Editing a minibinder against 7,8-dihydroneopterin aldolase

The target is 7,8-dihydroneopterin aldolase, a folate biosynthesis enzyme, here from Gammaproteobacteria. All structures and binding effects below are model predictions, and experiments might show something different.

Target sequence: MDTIFVTDLRIEAVVGIWDWERALPQTVSIDLALAGDIRSAAAADRIDATFDYRAISKRVDAYVRASKFQLIETMAEKVAELIREEFAVPWVKVSVHKPWAVRGAQDVGITIERGER

Starting binder sequence: GAEDLARRAEERFKRVKRELKKVHRDILAELEKAFRVFLRILRKRFGDDATDEQIDDLFEEFLEFLILRAMARYGYKREELIIQ

Predicted starting complex, target first:
């Protein structure tokens, strides 16, 4: 199964439970993988024959930037739901990273997969 | 009172400004907002009569958050920040 991906989409978002996390945006990094058969799009060489990963990324950026989730688990779930429902993507993998959110660790995050390949 | 709490909180932020290894334009632009956020949280948790120890304890946690946030947002290494 072919995969279209977006890596390290960096978004300033309010996330977490601490008082200052509620008040100041943190950088989250989002990875997306979208399952799709690219053969038809490649044959047609047209943007309307494939997933519009630019539009998806723009929508995810706006959604996450406006969100105020406490948990990255919730953020990942809602991003996956948004992509599958609004863009009719049958399968998506979403990773949400909080770089430097834990003292002594470069990164913490969650990866989920939703839908059918 | 409220003016005294604000003055004592501001002293902590002025110290950070003086102790920076070098002027980081990205961090300086955010310090005014960070000060206002800290003061609001400080008042919410302890009221206008927070002790210096309560202010120091909260400020230490908040400062660590700011350092980690700057590392994540701007790519600085901890040693490039002079707050230690």
């Amino acid at each position: 199964m072919d995969t279209i991906f977006v890596t390290d989409l960096r978004i300033e978002a309010v996330v977490g439970i601490w008082d200052w996390e509620r008040a100041l945006p943190q950088t989250v990094s989002i990875d997306l993988a979208l399952a799709g058969d690219i053969r038809s799009a490649a044959a047609a060489d047209r943007i309307d024959a494939t997933f519009d990963y630019r539009a998806i990324s723009k929508r995810v950026d706006a959604y996450v930037r406006a969100s105020k989730f406490q948990l990255i688990e919730t953020m990942a779930e809602k991003v996956a739901e948004l992509i599958r429902e609004e863009f009719a993507v049958p399968w998506v993998k979403v990773s949400v990273h909080k770089p430097w959110a834990v003292r002594g660790a470069q990164d913490v995050g969650i990866t989920i997969e939703r839908g059918e390949r | 009172g409220a003016e005294d709490l604000a003055r004592r909180a501001e002293e902590r932020f002025k110290r950070v400004k003086r102790e920076l290894k070098k002027v980081h334009r990205d961090i300086l632009a955010e310090l005014e907002k960070a000060f206002r956020v800290f003061l609001r949280i400080l008042r919410k948790r302890f009221g206008d009569d927070a002790t210096d120890e309560q202010i120091d304890d909260l400020f230490e946690e908040f400062l660590e958050f700011l350092i980690l946030r700057a590392m994540a947002r701007y790519g600085y290494k901890r040693e490039e920040l002079i707050i230690q």

The 84-residue starting design meets the target with its second and third helices. Binder Lys33, Val37, Ile41, Phe62 and Phe65 gather around a hydrophobic patch formed by target Trp20, Ala23 and Leu24. Binder Leu68, Met71 and Ala72 cover a second patch at target Pro99 and Trp100. Binder Arg45, Glu64 and Arg73 form salt bridges with target Asp19, Arg103 and Glu12, respectively, while binder Arg78, in the tail loop, lies near the like-charged target Arg103.

Each candidate is made from the template, the best design so far, which at first is the starting design.

1. The first candidate carries K17D, K33E, I82S and I83P. Of the original residues, only binder Lys33 has a steady target contact, against Leu24. Predicted affinity increases, and this becomes the template. Glu33 still rests on target Leu24, and Pro83 grazes target Lys93. Binder Tyr76 now engages target Arg10 and Pro99, and binder Arg78 sits by target Asp8 and Asp31. A resettled tail may explain the gain, but no single edit can be credited.

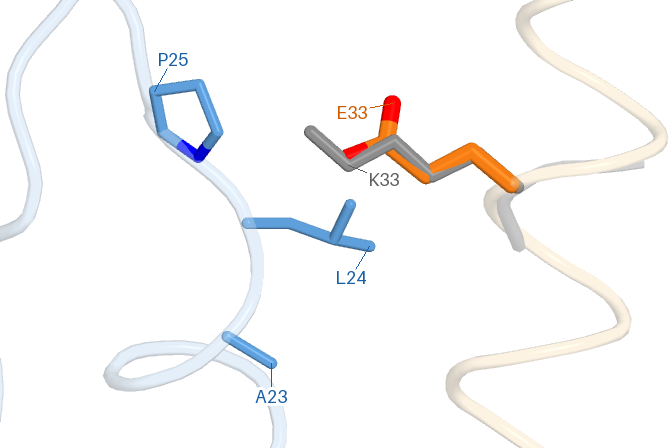
K33E beside target Ala23, Leu24 and Pro25, with the old side chain gray, the new one orange and target residues blue. The close-ups each come from a single predicted structure, whose polar contacts are dashed; some don't hold up in repeat predictions, and the text doesn't count them.

2. R78Y and S82V both alter the tail. Binder Arg78 pairs with target Asp8 and Asp31, hydrogen-bonds to Ser29 and lies against His97, while binder Ser82 has no steady partner. Predicted affinity is about the same, and the template stays. Tyr78 only brushes target Arg103, binder Tyr76 loses its hold on target Arg10 and Pro99, and binder Arg73 gains packing against target Glu12. The contacts do not explain why these losses cost so little.

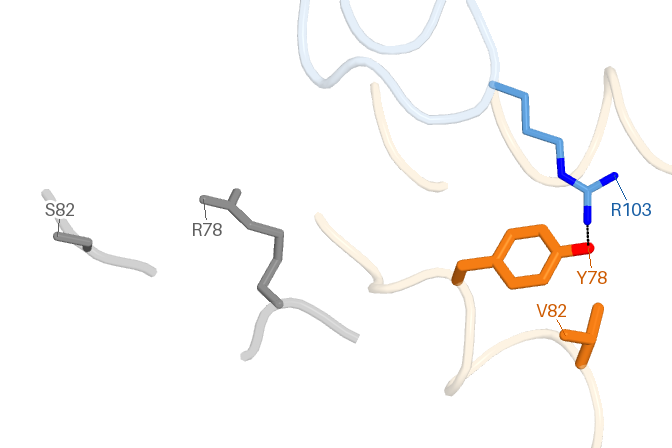
R78Y and S82V with target Arg103, the old binder laid onto the new pose.

3. V37W and F62Y enlarge two helical residues: binder Val37 touches target Ala23 and Leu24, and binder Phe62 touches target Trp20 and Leu24. Predicted affinity is lower, so neither edit is kept. Both new rings retain the same partners. Extra bulk or a polar hydroxyl may suit this hydrophobic patch poorly.

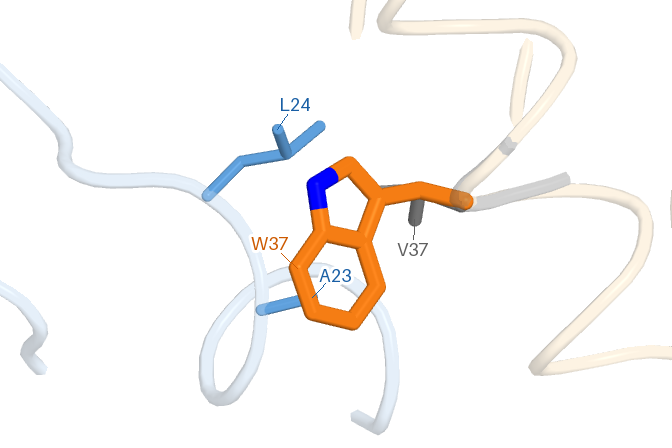
V37W beside target Ala23 and Leu24.

4. Next come Y76N and P83W in the tail. Binder Tyr76 lies against target Arg10, Pro99, Gln106 and Asp107, with a backbone hydrogen bond to Arg10 and a further hydrogen bond to Asp107. Binder Pro83 skims target Lys93. Predicted affinity decreases sharply, and the template stands. Asn76 hardly reaches target Arg10, whereas Trp83 spreads over target Asp31, Leu32, Ala33 and Lys93. That new surface apparently cannot replace what the tyrosine supplies.

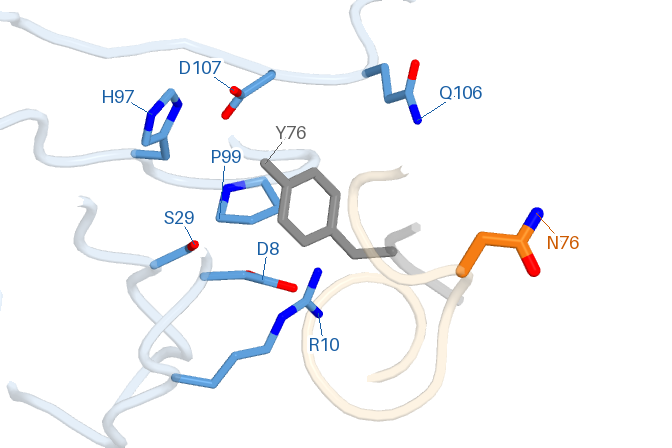
Y76N among target residues including Arg10, Pro99, Gln106 and Asp107.

5. E64D and L66V shorten two side chains of the third helix. Binder Glu64 forms a salt bridge with target Arg103, and binder Leu66 just reaches target Leu24. The candidate has lower predicted affinity and is set aside. Asp64 keeps the bridge, but Val66 and binder Phe62 both lose target Leu24. Despite new contacts with target Trp20, a looser fit around that leucine may be the cause.

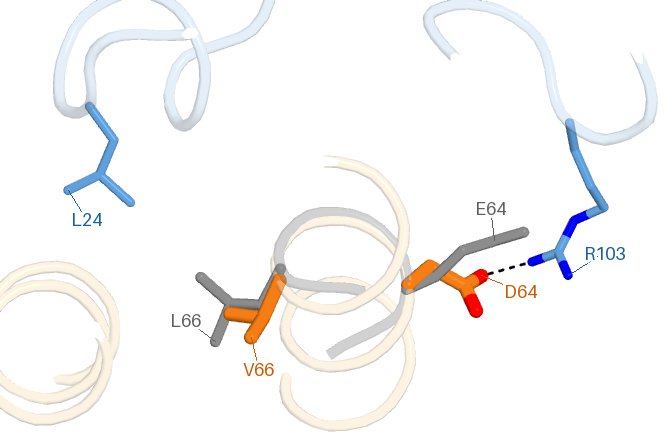
E64D and L66V with target Leu24 and Arg103.

6. R25I and R36E replace arginines in the loop after the first helix and in the second helix, neither in steady contact with the target. Predicted affinity is higher, and both edits enter the template. The new residues also stay clear of the target, and binder Glu61 eases away from target Trp20. Contacts do not account for the gain, which might reflect net charge or the binder's own fold.

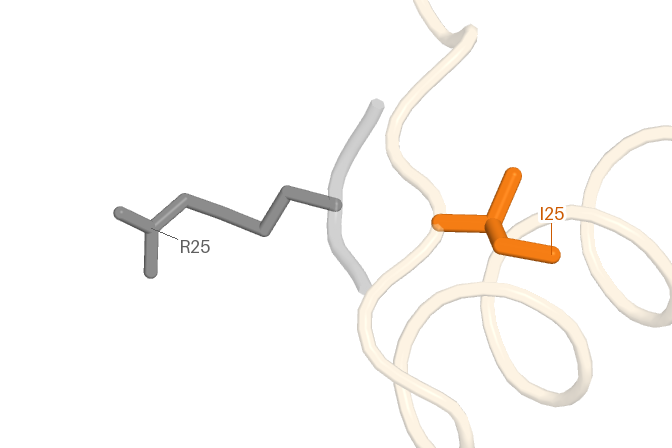
R25I, the old binder laid onto the new pose, with no target residue close enough to draw.

7. R69Y and R78L replace two interface arginines. Binder Arg69, in the third helix, leans on target Leu24 and hydrogen-bonds to the backbone of Pro25. Binder Arg78 engages target Asp8, Ser29, Asp31 and His97. There is a large decrease in predicted affinity, and the edits are dropped. The binder cannot be placed reliably, so its new contacts are unknown. Lost polar bonds at either site could be responsible.

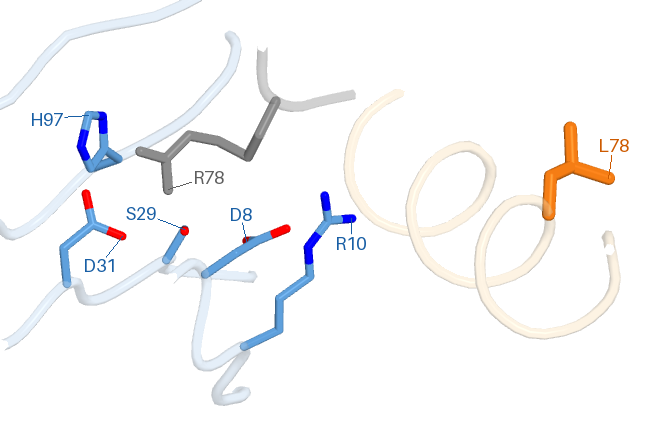
R78L, the variant laid onto the earlier pose, with target Asp8, Arg10, Ser29, Asp31 and His97.

8. This candidate combines L58N and Y76H. Binder Leu58, in the third helix, lightly touches target Trp20, and binder Tyr76 holds target Arg10, Pro99 and Asp107. Predicted affinity is far lower, leaving the template unchanged. Asn58 keeps its light touch, but His76 retains only a glancing contact with target Arg10. Histidine probably lacks the reach of tyrosine's ring and hydroxyl.

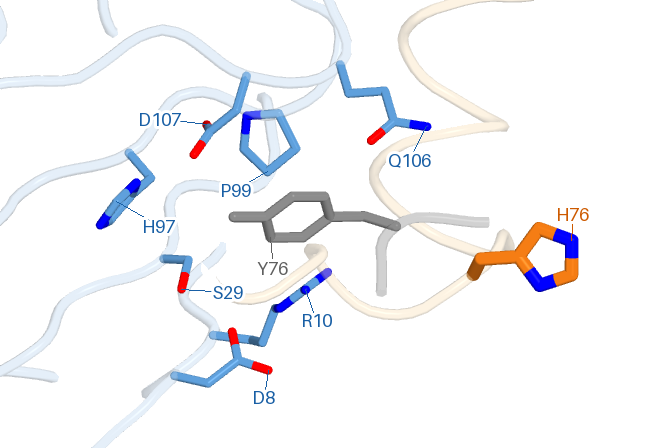
Y76H among target residues including Arg10, Pro99 and Asp107.

9. R40M, E61A, E64G and A72P arrive together. Binder Arg40 and Glu61 graze target Ala23 and Trp20, respectively, Glu64 pairs with target Arg103, and Ala72 sits on target Pro99. Predicted affinity decreases steeply, and nothing is kept. No dependable binding arrangement emerges. Glycine and proline both tend to destabilize helices, so disruption of the third helix is a plausible cause.

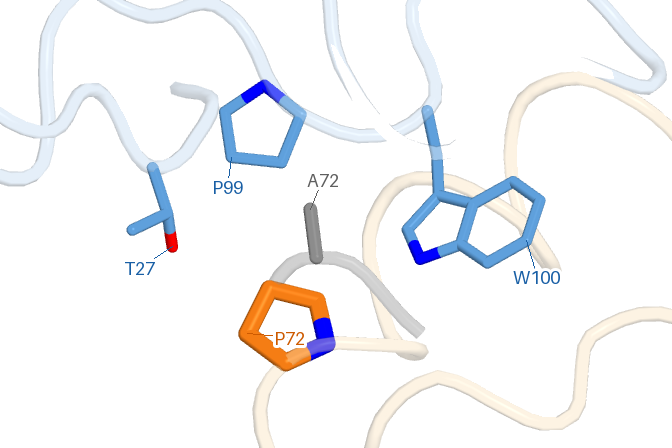
A72P, the variant laid onto the earlier pose, with target Thr27, Pro99 and Trp100.

10. M71V is paired with R78Y. Binder Met71, in the third helix, covers target Trp100, and binder Arg78 bridges target Asp8 and Asp31. With these edits predicted affinity decreases, so the template holds. Val71 still meets target Trp100, but Tyr78 leaves the acidic site, and binder Tyr76 again loses target Arg10 and Pro99. Since R78Y is tolerated in candidate 2, the shorter, less helix-friendly valine may contribute.

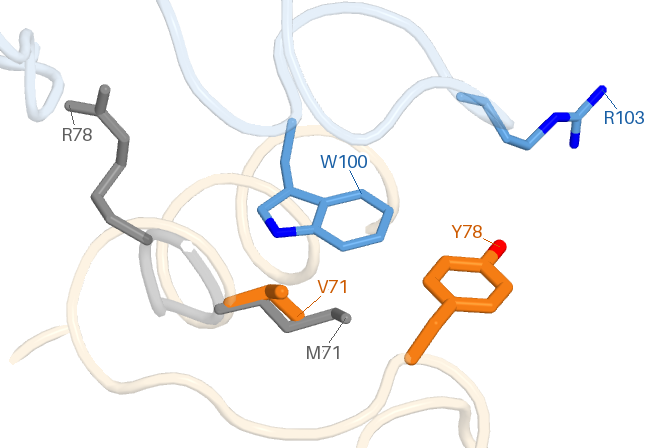
R78Y and M71V with target Trp100 and Arg103, the old binder laid onto the new pose.

11. The edits are R45E, E61A, L66M and R78K. Binder Arg45, in the second helix, pairs with target Asp19, Glu61 and Leu66 skim the target's Trp20 and Leu24 patch, and Arg78 occupies its acidic site. Predicted affinity comes out lower, and the candidate is discarded. Glu45 now faces the like charge of target Asp19, although binder Lys44 takes over the bridge. Lys78 keeps the salt bridge to target Asp31 but not to Asp8. Repulsion and a thinner polar network may both matter.

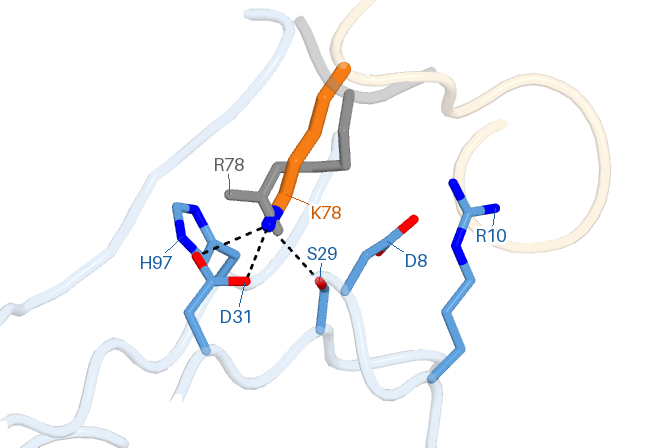
R78K with target Asp8, Arg10, Ser29, Asp31 and His97.

12. E30D, M71I, K77R and R78Y follow. Binder Glu30 has no steady partner, Met71 lies on target Trp100, Lys77 brushes target Arg10 and Gln106, and Arg78 bridges target Asp8 and Asp31. Predicted affinity is much lower, and the template is retained. Ile71 keeps target Trp100, but Arg77 and Tyr78 make no lasting contact. Binder Tyr76 loses target Pro99 and its bond to Arg10, while binder Arg69 slips off target Leu24. These combined losses may explain the size of the drop.

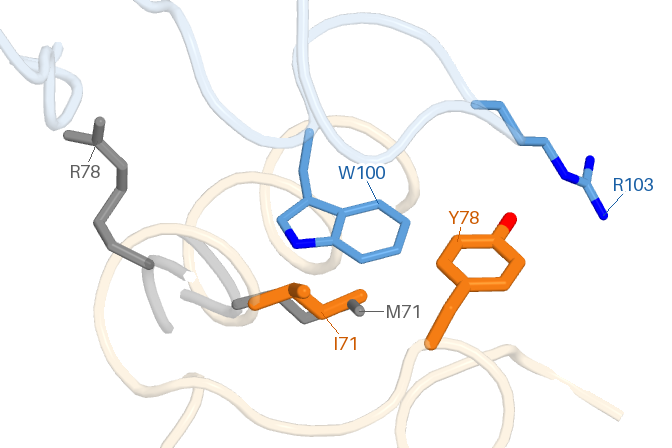
R78Y and M71I with target Trp100 and Arg103, the old binder laid onto the new pose.

13. L68E and R78S change binder Leu68, which rests on target Trp100 from the third helix, and binder Arg78 at target Asp8 and Asp31. Predicted affinity decreases, and both edits are left behind. Glu68 only grazes target Trp100 and Ala101, Ser78 has no steady partner, and binder Tyr76 lets go of target Arg10 and Pro99. A carboxylate is probably a poor cover for tryptophan, and serine seems too short for the acidic site.

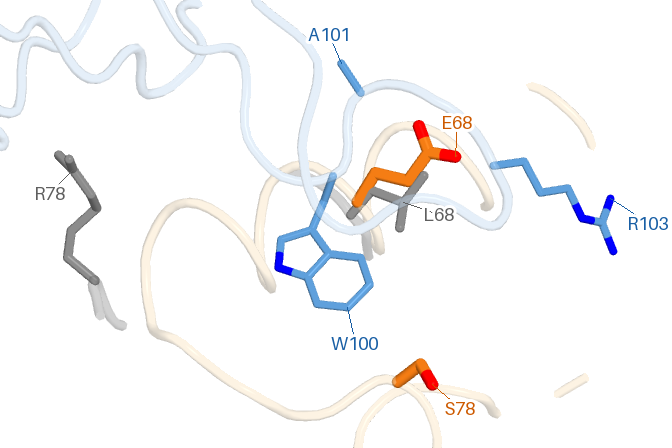
R78S and L68E with target Trp100, Ala101 and Arg103, the old binder laid onto the new pose.

14. R73Q accompanies Y76H. Binder Arg73, late in the third helix, pairs with target Glu12, and binder Tyr76 engages target Arg10, Pro99 and Asp107. The result is far lower predicted affinity, so the template stays. Gln73 merely skims target Glu12 and Thr27, and His76 makes no steady contact. The lost salt bridge may contribute, but candidates 4 and 8 point toward the missing tyrosine.

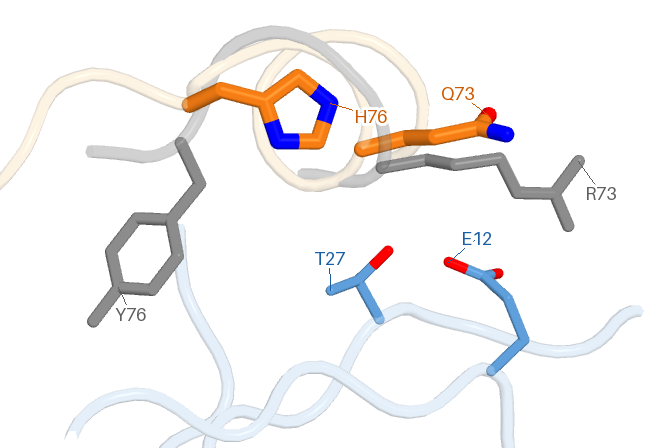
Y76H and R73Q with target Glu12 and Thr27, the old binder laid onto the new pose.

15. I27L and L28S sit where a binder loop enters the second helix, and neither old residue steadily touches the target. Predicted affinity increases, making this the new template. Leu27 and Ser28 have no steady target contacts either, so the interface offers no explanation. Serine often suits the start of a helix and might help the local fold.

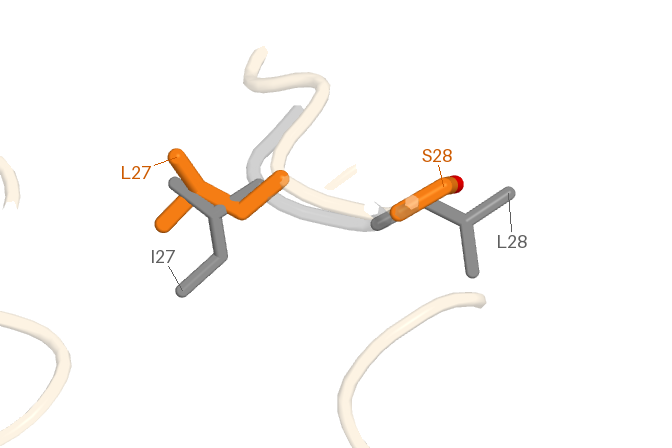
I27L and L28S, with no target residue close enough to draw.

16. E33M and Q84W alter binder Glu33, which touches target Leu24 from the second helix, and the terminal Gln84, which has no steady partner. Predicted affinity is lower, and neither is adopted. Trp84 settles against target Ala33 and Lys93, but Met33 leaves target Leu24 and binder Val37 loses target Ala23. Added contact at the tail's tip seems not to repay losses at the hydrophobic patch.

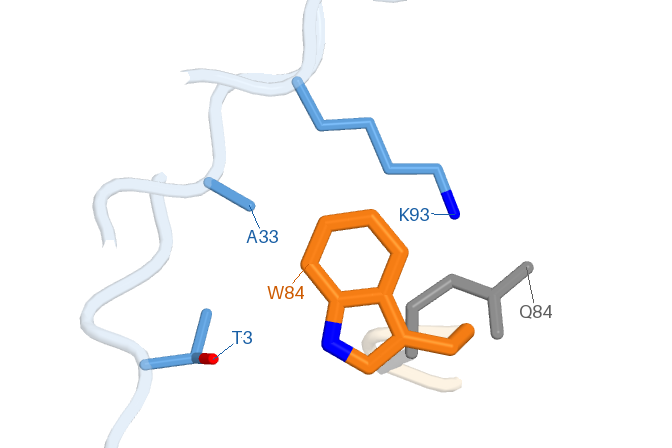
Q84W with target Thr3, Ala33 and Lys93.

17. L58D and E61D place aspartates in the third helix, where binder Leu58 grazes target Trp20 and binder Glu61 lies against it. The pair decreases predicted affinity and is not kept. Asp61 still meets the tryptophan, Asp58 does not, and binder Arg45 loses its bridge to target Asp19. Extra negative charge near this hydrophobic and acidic stretch of the target may be unfavorable.

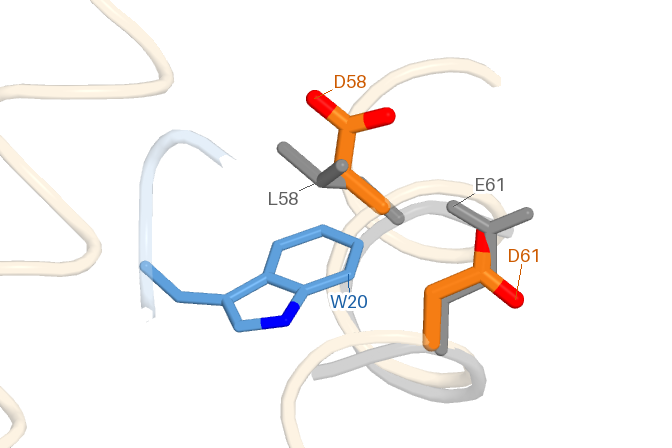
E61D and L58D beside target Trp20.

18. F65H and R69S also lie in the third helix. Binder Phe65 nestles among target Trp20, Glu21, Leu24 and Gln26, and binder Arg69 holds target Leu24 and the Pro25 backbone. Predicted affinity decreases greatly, and the template is unchanged. The binder's position is too uncertain to assign contacts. Smaller, polar replacements probably give up both hydrophobic burial and the backbone bond, though their effects cannot be separated.

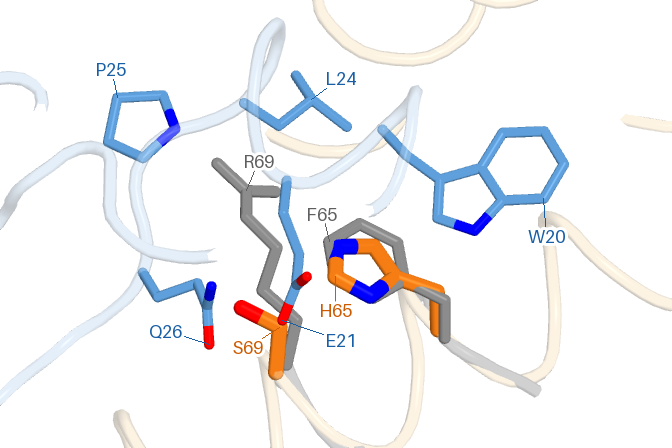
F65H and R69S with target Trp20, Glu21, Leu24, Pro25 and Gln26.

The best design is candidate 15, whose predicted affinity is far higher than the starting design's and whose interface is modelled with confidence. It carries K17D, R25I, I27L, L28S, K33E, R36E, I82S and I83P.

Final binder sequence: GAEDLARRAEERFKRVDRELKKVHIDLSAELEEAFEVFLRILRKRFGDDATDEQIDDLFEEFLEFLILRAMARYGYKREELSPQ

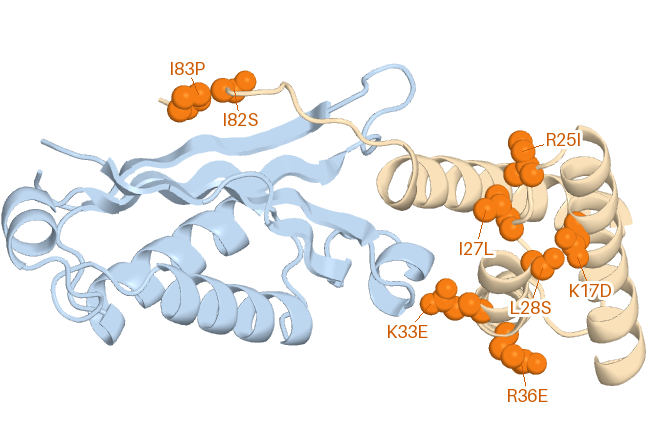
The final complex, with the target pale blue, the binder pale orange and side chains that differ from the start as orange spheres.

The predictions favor a binder that covers both hydrophobic patches. Binder Val37, Ile41, Phe62 and Phe65 supply nonpolar side chains around target Trp20 and Leu24, while binder Leu68, Met71 and the small Ala72 cover target Pro99 and Trp100. Around them, the favored design keeps complementary charges at binder Arg45, Glu64 and Arg73, and a long hydrogen-bond donor at Arg69. In the tail, the predictions favor tyrosine at binder position 76, since every candidate lacking it has far lower predicted affinity. Arginine at 78 suits target Asp8 and Asp31, although one candidate loses it without evident cost.

Changes to avoid, each seen only alongside other edits, are bulkier or more polar residues on the hydrophobic patches, an acid facing target Asp19, helix breakers in the third helix and tryptophan at the tail's tip. Nearly all the retained edits lie outside the main interface, so the predictions favor preserving these contacts while varying the positions around them.